The starting design was a 69-residue minibinder against an ester cyclase from a Chlamydiia bacterium.

Target: MRKILSLLLLACASLCANEIEQTATSIFTPQGADVVNDNKLIVQRYYKAFQENNTSELLKTLTPKYGVVNANAIYDSSFYLHPSMSKNQKVRCEAMHKAFPDLSLQIIELIAEKNRVFAYVAYSGTQKGPFLGIEPTGKPIQIRQFAIFSIQNNRIVHITEMDNEFSVMEQLGYVLLK

Starting design: MKKLKKIIRKRFKKKIKQMMELVESMGLSEDKEKAAKKLLKKMEEGFNELVDSDDFFLGGFPLDFFFNR

The binder laid its first two helices across a sheet of the target, covering the target's Ile111, Phe118, Phe146, Ile148 and Met162. Further along, binder loop residues reached Leu176 near the target's C-terminus. All structures and binding outcomes here were computed, and none was tested by experiment. Each step was compared with the best design so far, called the parent sequence.

## Step 1: L28V

The binder's Leu28, in the loop between helices 1 and 2, rested against the target's Ile111 and Glu113. Valine was strongly disfavored by the calculation and was not kept. The variant could not be placed reliably on the target, so one can only infer that the shorter side chain failed to cover Ile111.

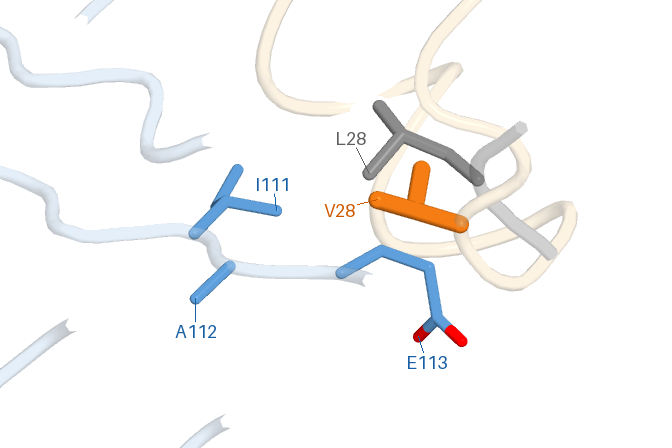
L28V beside the target's Ile111, Ala112 and Glu113, with the old side chain gray, the new one orange and target residues blue. Each close-up shows one of several predicted models, with close polar atoms joined by dashes; the text counts only contacts that most of the models share.

## Step 2: A36S/L63R

In the binder, Ala36 of helix 2 sat against the target's Phe118, while Leu63 of helix 3 grazed the target's Leu176. Predicted affinity fell steeply, and the pair was dropped. No trustworthy binding mode emerged. A hydroxyl against an aromatic face or a new charge in helix 3 could each have been costly.

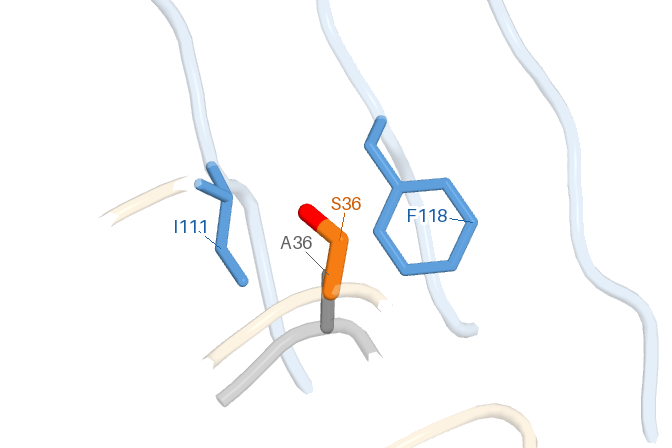
A36S with the target's Ile111 and Phe118.

## Step 3: K32D

The binder's Lys32, in helix 2, lay along the target's Ile111, hydrogen-bonded to the Ala112 backbone and formed a salt bridge with Glu113. The aspartate variant came out far behind in the prediction and was discarded. Its placement was uncertain. A short acid cannot make lysine's polar contacts and might be repelled by Glu113, which may have mattered in this parent sequence.

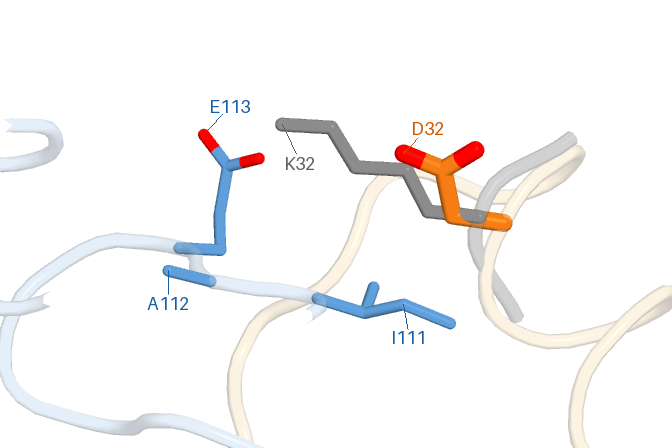
K32D laid onto the earlier design's pose, with the target's Ile111, Ala112 and Glu113.

## Step 4: R69Q

Arg69, the binder's last residue, had no lasting contact with the target. Glutamine left predicted affinity about level, so the parent sequence stayed. Gln69 did touch the target's Tyr75 and Asp76, but contacts from a presumably mobile chain end seemed to be worth little.

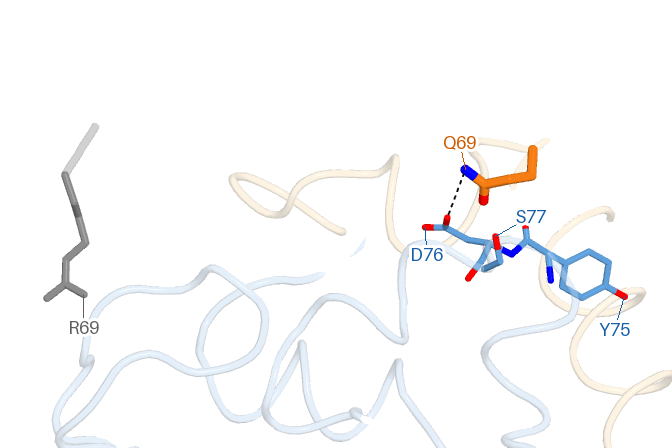
R69Q near the target's Tyr75, Asp76 and Ser77, with the old binder laid onto the new pose.

## Step 5: F47H

The binder's Phe47, in helix 2, leaned on the target's Phe166. The histidine variant was predicted to bind more tightly and became the parent sequence. His47 still met Phe166, while the binder's Lys15 lost its hydrogen bond to the target's Asn72. These contacts did not explain the gain, though a smaller, more polar ring may have suited the site.

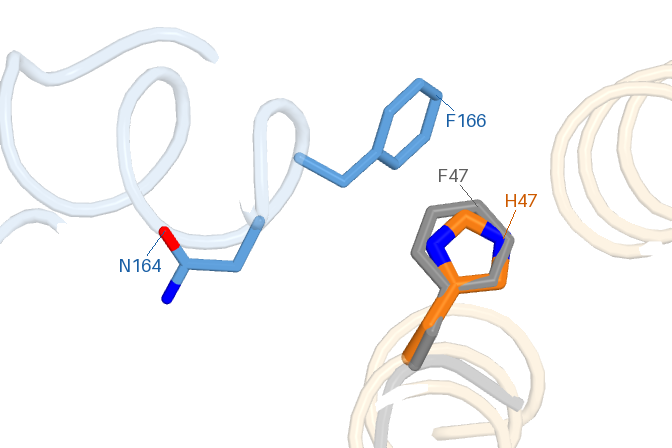
F47H with the target's Asn164 and Phe166.

## Step 6: F61L

Phe61, in a binder loop, contacted the target's Met169 and Tyr174. The calculation had no real preference, and phenylalanine stayed. Leu61 made no persistent contact, and the binder's Leu50 and Phe56 lost the target's Glu170 and Phe166, respectively. The binder's Met43 and Phe66 picked up the target's Asp163 and Leu176, perhaps offsetting those losses.

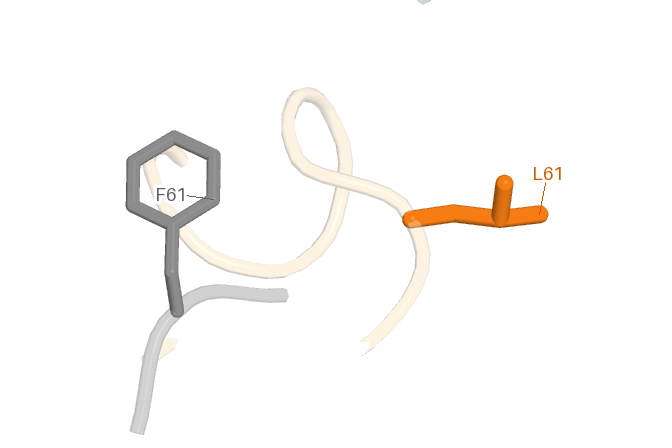
F61L with the old binder laid onto the new pose and no target residue close enough to draw.

## Step 7: L22V

From helix 1, the binder's Leu22 reached Ile148 and Thr160 on the target's sheet. Valine made a much poorer predicted binder and was rejected. The model gave no dependable arrangement to inspect. Valine is shorter and less comfortable in a helix, so both reach and helix stability may have suffered.

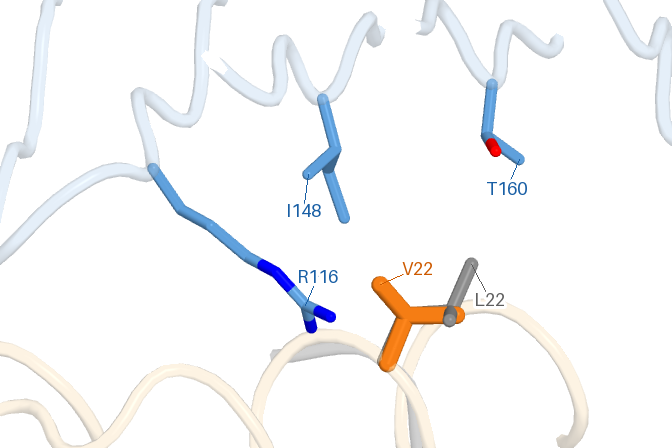
L22V with the target's Arg116, Ile148 and Thr160.

## Step 8: R11Y/F57W

Arg11, in the binder's helix 1, only brushed the target's Tyr75. The binder's loop residue Phe57 lay along the target's tail from Val175 to Lys178, with a backbone hydrogen bond to Leu176. The pair came out behind in the prediction and was not carried forward.

Tyr11 met the target's Ala73, and Trp57 added a backbone bond to the target's Leu177 but lost Lys178. Among other shifts, the binder's Lys15 lost a salt bridge with the target's Glu165, and the binder's Phe56 left the target's Phe166. The larger rings may have disturbed their neighbors, but neither could be blamed alone.

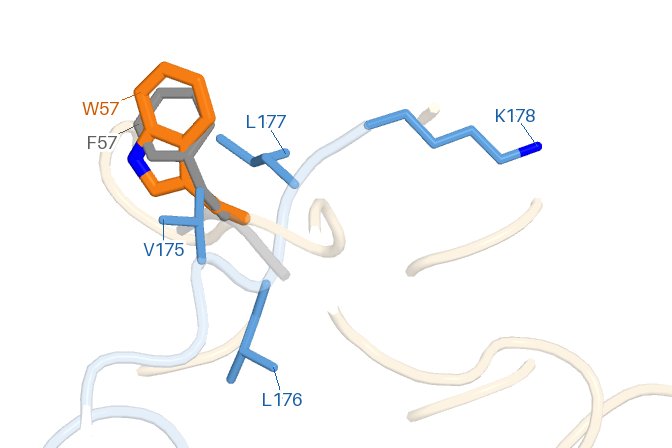
F57W along the target's Val175, Leu176, Leu177 and Lys178.

## Step 9: L39V

The binder's Leu39, in helix 2, nestled among the target's Glu109, Tyr120 and Phe146. Predicted affinity fell sharply with valine, so leucine stayed. Val39 kept Tyr120 and met the target's Phe118 but lost Glu109 and Phe146. Nearby, the binder's Leu40 lost Phe118 and its Met19 shifted partners. A side chain branched next to the backbone probably fitted this spot poorly.

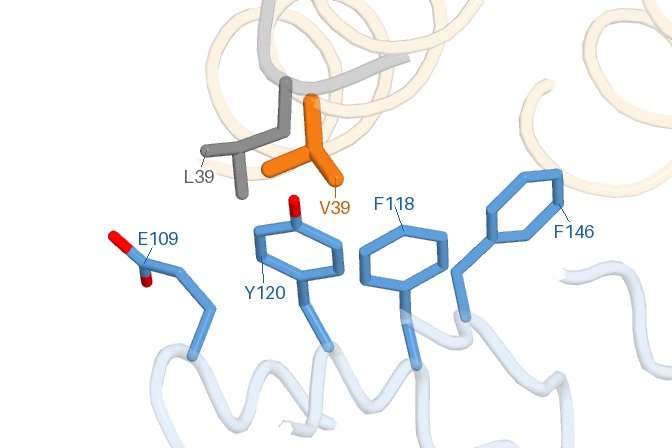
L39V among the target's Glu109, Phe118, Tyr120 and Phe146.

## Step 10: I8Y/A36F

The binder's Ile8, in helix 1, touched the target's Phe166, and its Ala36 faced the target's Phe118. The calculation heavily disfavored the pair, which was set aside. No convincing complex was found. A phenyl ring could have crowded the space that suited a methyl group, although Tyr8 may equally have been responsible.

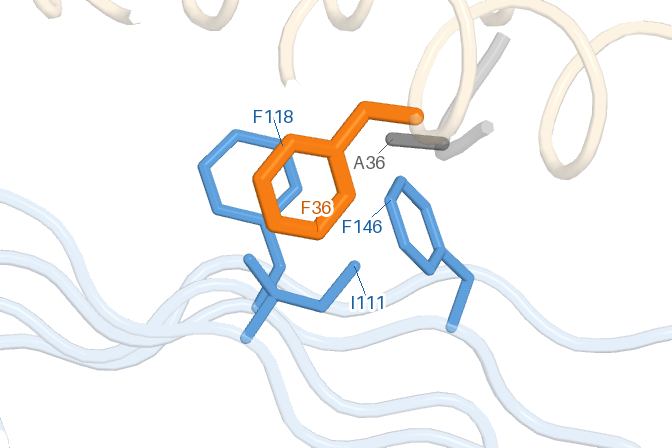
A36F with the target's Ile111, Phe118 and Phe146.

## Step 11: M1Y

In the current parent sequence, the binder's Met1 had no consistent partner on the target. The tyrosine variant was predicted to bind more weakly and was dropped. Tyr1 nevertheless lay against the target's Leu176, Leu177 and Lys178, so the contacts gave no clear reason for the loss.

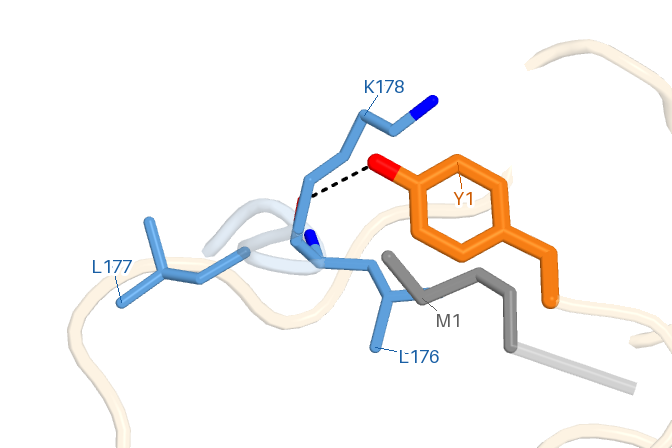
M1Y beside the target's Leu176, Leu177 and Lys178.

## Step 12: A35K

The binder's Ala35, in helix 2, was only just within reach of the target's Ile111. Predicted affinity rose with lysine, and this variant became the parent sequence. Lys35 lay against the target's Ile111 and Glu109 and formed a salt bridge with the latter. Lysine probably suited the spot because its carbon chain can cover a hydrophobic neighbor while its amine pairs with an acid.

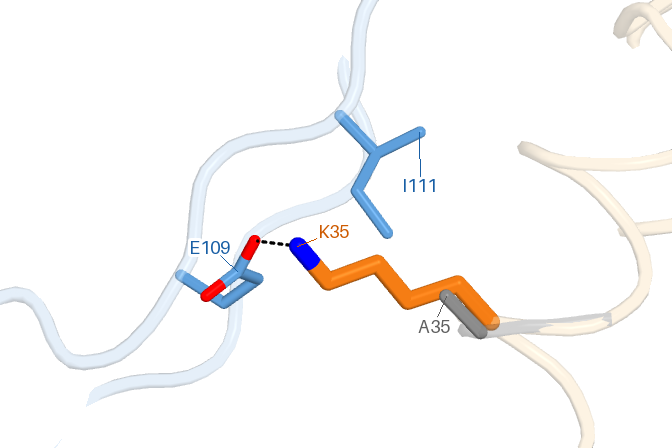
A35K with the target's Glu109 and Ile111.

## Step 13: L39I

The binder's Leu39 still contacted the target's Glu109, Tyr120 and Phe146. Isoleucine came out well behind in the prediction, by a large margin, and was not kept. Ile39 retained those partners and added the target's Phe118, so lost contacts were not the explanation. Like valine, isoleucine branches at the beta carbon, which suggested that leucine's shape or helix preference mattered more than size alone.

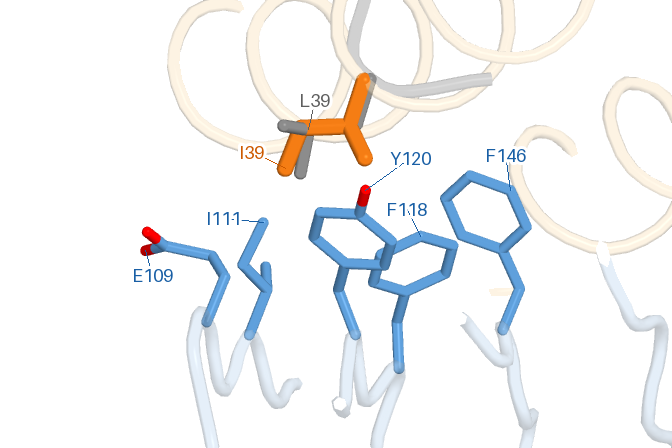
L39I among the target's Glu109, Ile111, Phe118, Tyr120 and Phe146.

## Step 14: F67W

Phe67, in the binder's helix 3, did not stably engage the target. Tryptophan was neither favored nor disfavored by the calculation, and the parent sequence stood. Trp67 found no regular partner either, which probably made its extra bulk irrelevant. The binder's Arg11 and Lys15 gained contacts with the target's Ala73, without evident benefit.

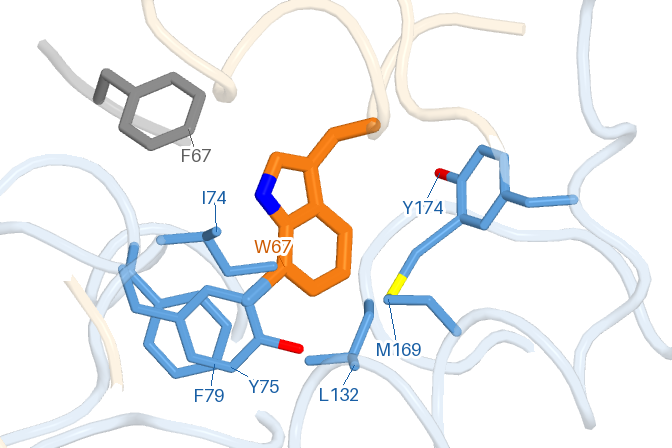
F67W with the target's Ile74, Tyr75, Phe79, Leu132, Met169 and Tyr174, the old binder laid onto the new pose.

## Step 15: G46E/D55G

Neither the binder's Gly46, in helix 2, nor its Asp55, in a loop, held a contact with the target. The double variant was a better predicted binder, and both changes entered the parent sequence. Glu46 formed a salt bridge with the target's Arg144. Gly55 stayed out of contact, but the binder's Leu58 now touched the target's Val175. The charge pair, a steadier helix or a more pliable loop could each have helped, and the two changes were never separated.

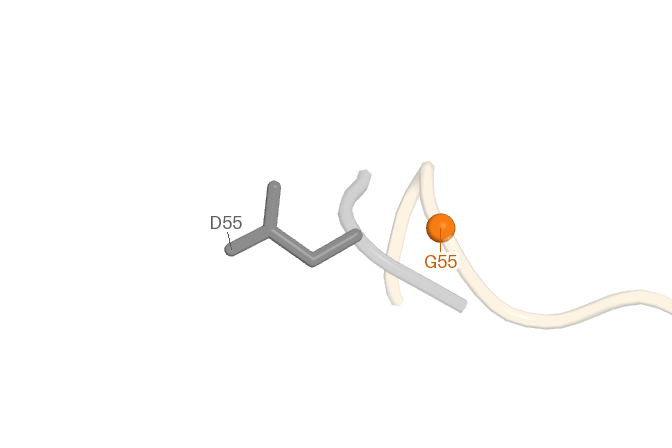
D55G, with no target residue close enough to draw.

## Step 16: Q18K

The binder's Gln18, in helix 1, skimmed the target's Ile74. Predicted affinity hardly moved with lysine, so glutamine remained. Lys18 sat more firmly against Ile74, and the binder's Phe65 gained the target's Met169. Unlike Lys35, this lysine found no salt bridge, which may be why it added little.

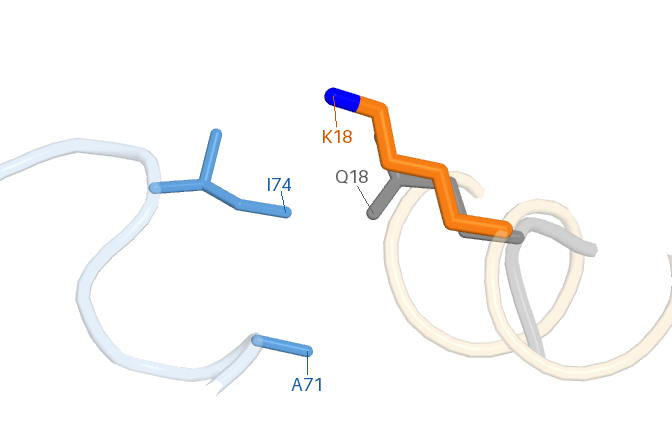
Q18K near the target's Ala71 and Ile74.

## Step 17: K32D/G59E

The binder's Lys32 still engaged the target's Ile111, Ala112 and Glu113, and its loop residue Gly59 made a backbone hydrogen bond with the target's Val175. The pair came out about even in the prediction and was not adopted.

Asp32 kept only Ile111. Glu59 lost the backbone bond and merely grazed the target's Leu177, while the binder's Leu58 left Val175. The contacts did not explain why K32D, so costly in step 3, was tolerated here. The salt bridges acquired since then may have made Lys32 dispensable, or G59E may have compensated.

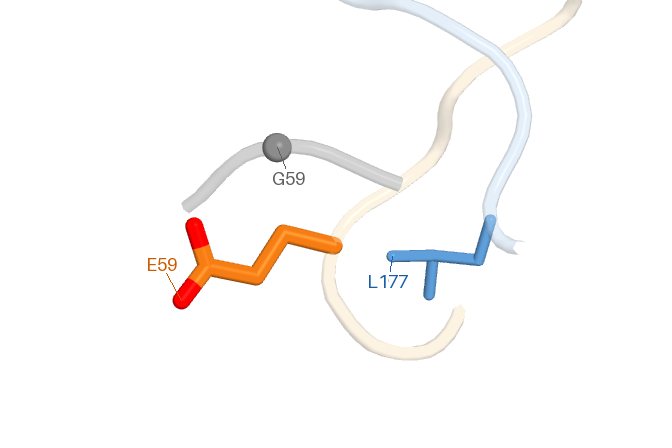
G59E near the target's Leu177, with the old binder laid onto the new pose.

## The overall best design

The best design carried A35K/G46E/F47H/D55G. It was predicted to bind far more tightly than the start, with a confidently modelled interface.

Final sequence: MKKLKKIIRKRFKKKIKQMMELVESMGLSEDKEKKAKKLLKKMEEEHNELVDSDGFFLGGFPLDFFFNR

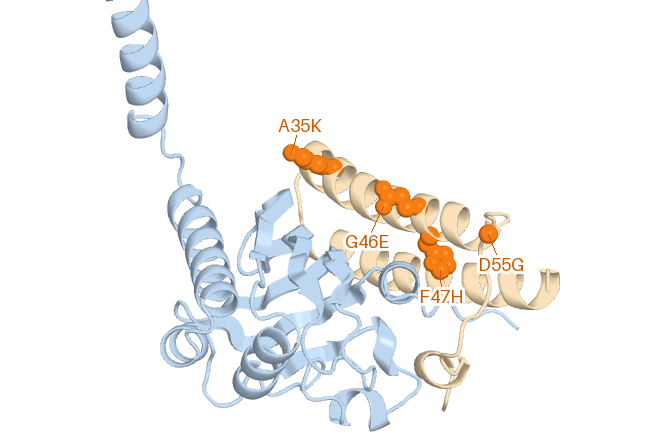
The final complex, with the target pale blue, the binder pale orange and side chains that differ from the start as orange spheres.

The predictions favored a closely fitted hydrophobic core on the target's sheet, with leucine at binder positions 22 (against the target's Ile148 and Thr160), 28 (against Ile111) and 39 (against Tyr120 and Phe146). The binder's Met19, Met26, Leu40 and Met43 completed that core but were never varied. Alanine looked the safest choice at binder position 36, facing the target's Phe118, although both alternatives came paired with other changes.

Around the core, the predictions favored complementary charges: binder Lys35 for the target's Glu109 and, less certainly, binder Glu46 for the target's Arg144. Binder Lys32 paired with the target's Glu113, but its importance depended on the surrounding sequence. At binder position 47, histidine was preferred to phenylalanine against the target's Phe166.

The clearest thing to avoid was replacing the core leucines with beta-branched residues. Adding aromatic bulk never improved the prediction, and neither did new contacts from the binder's chain ends.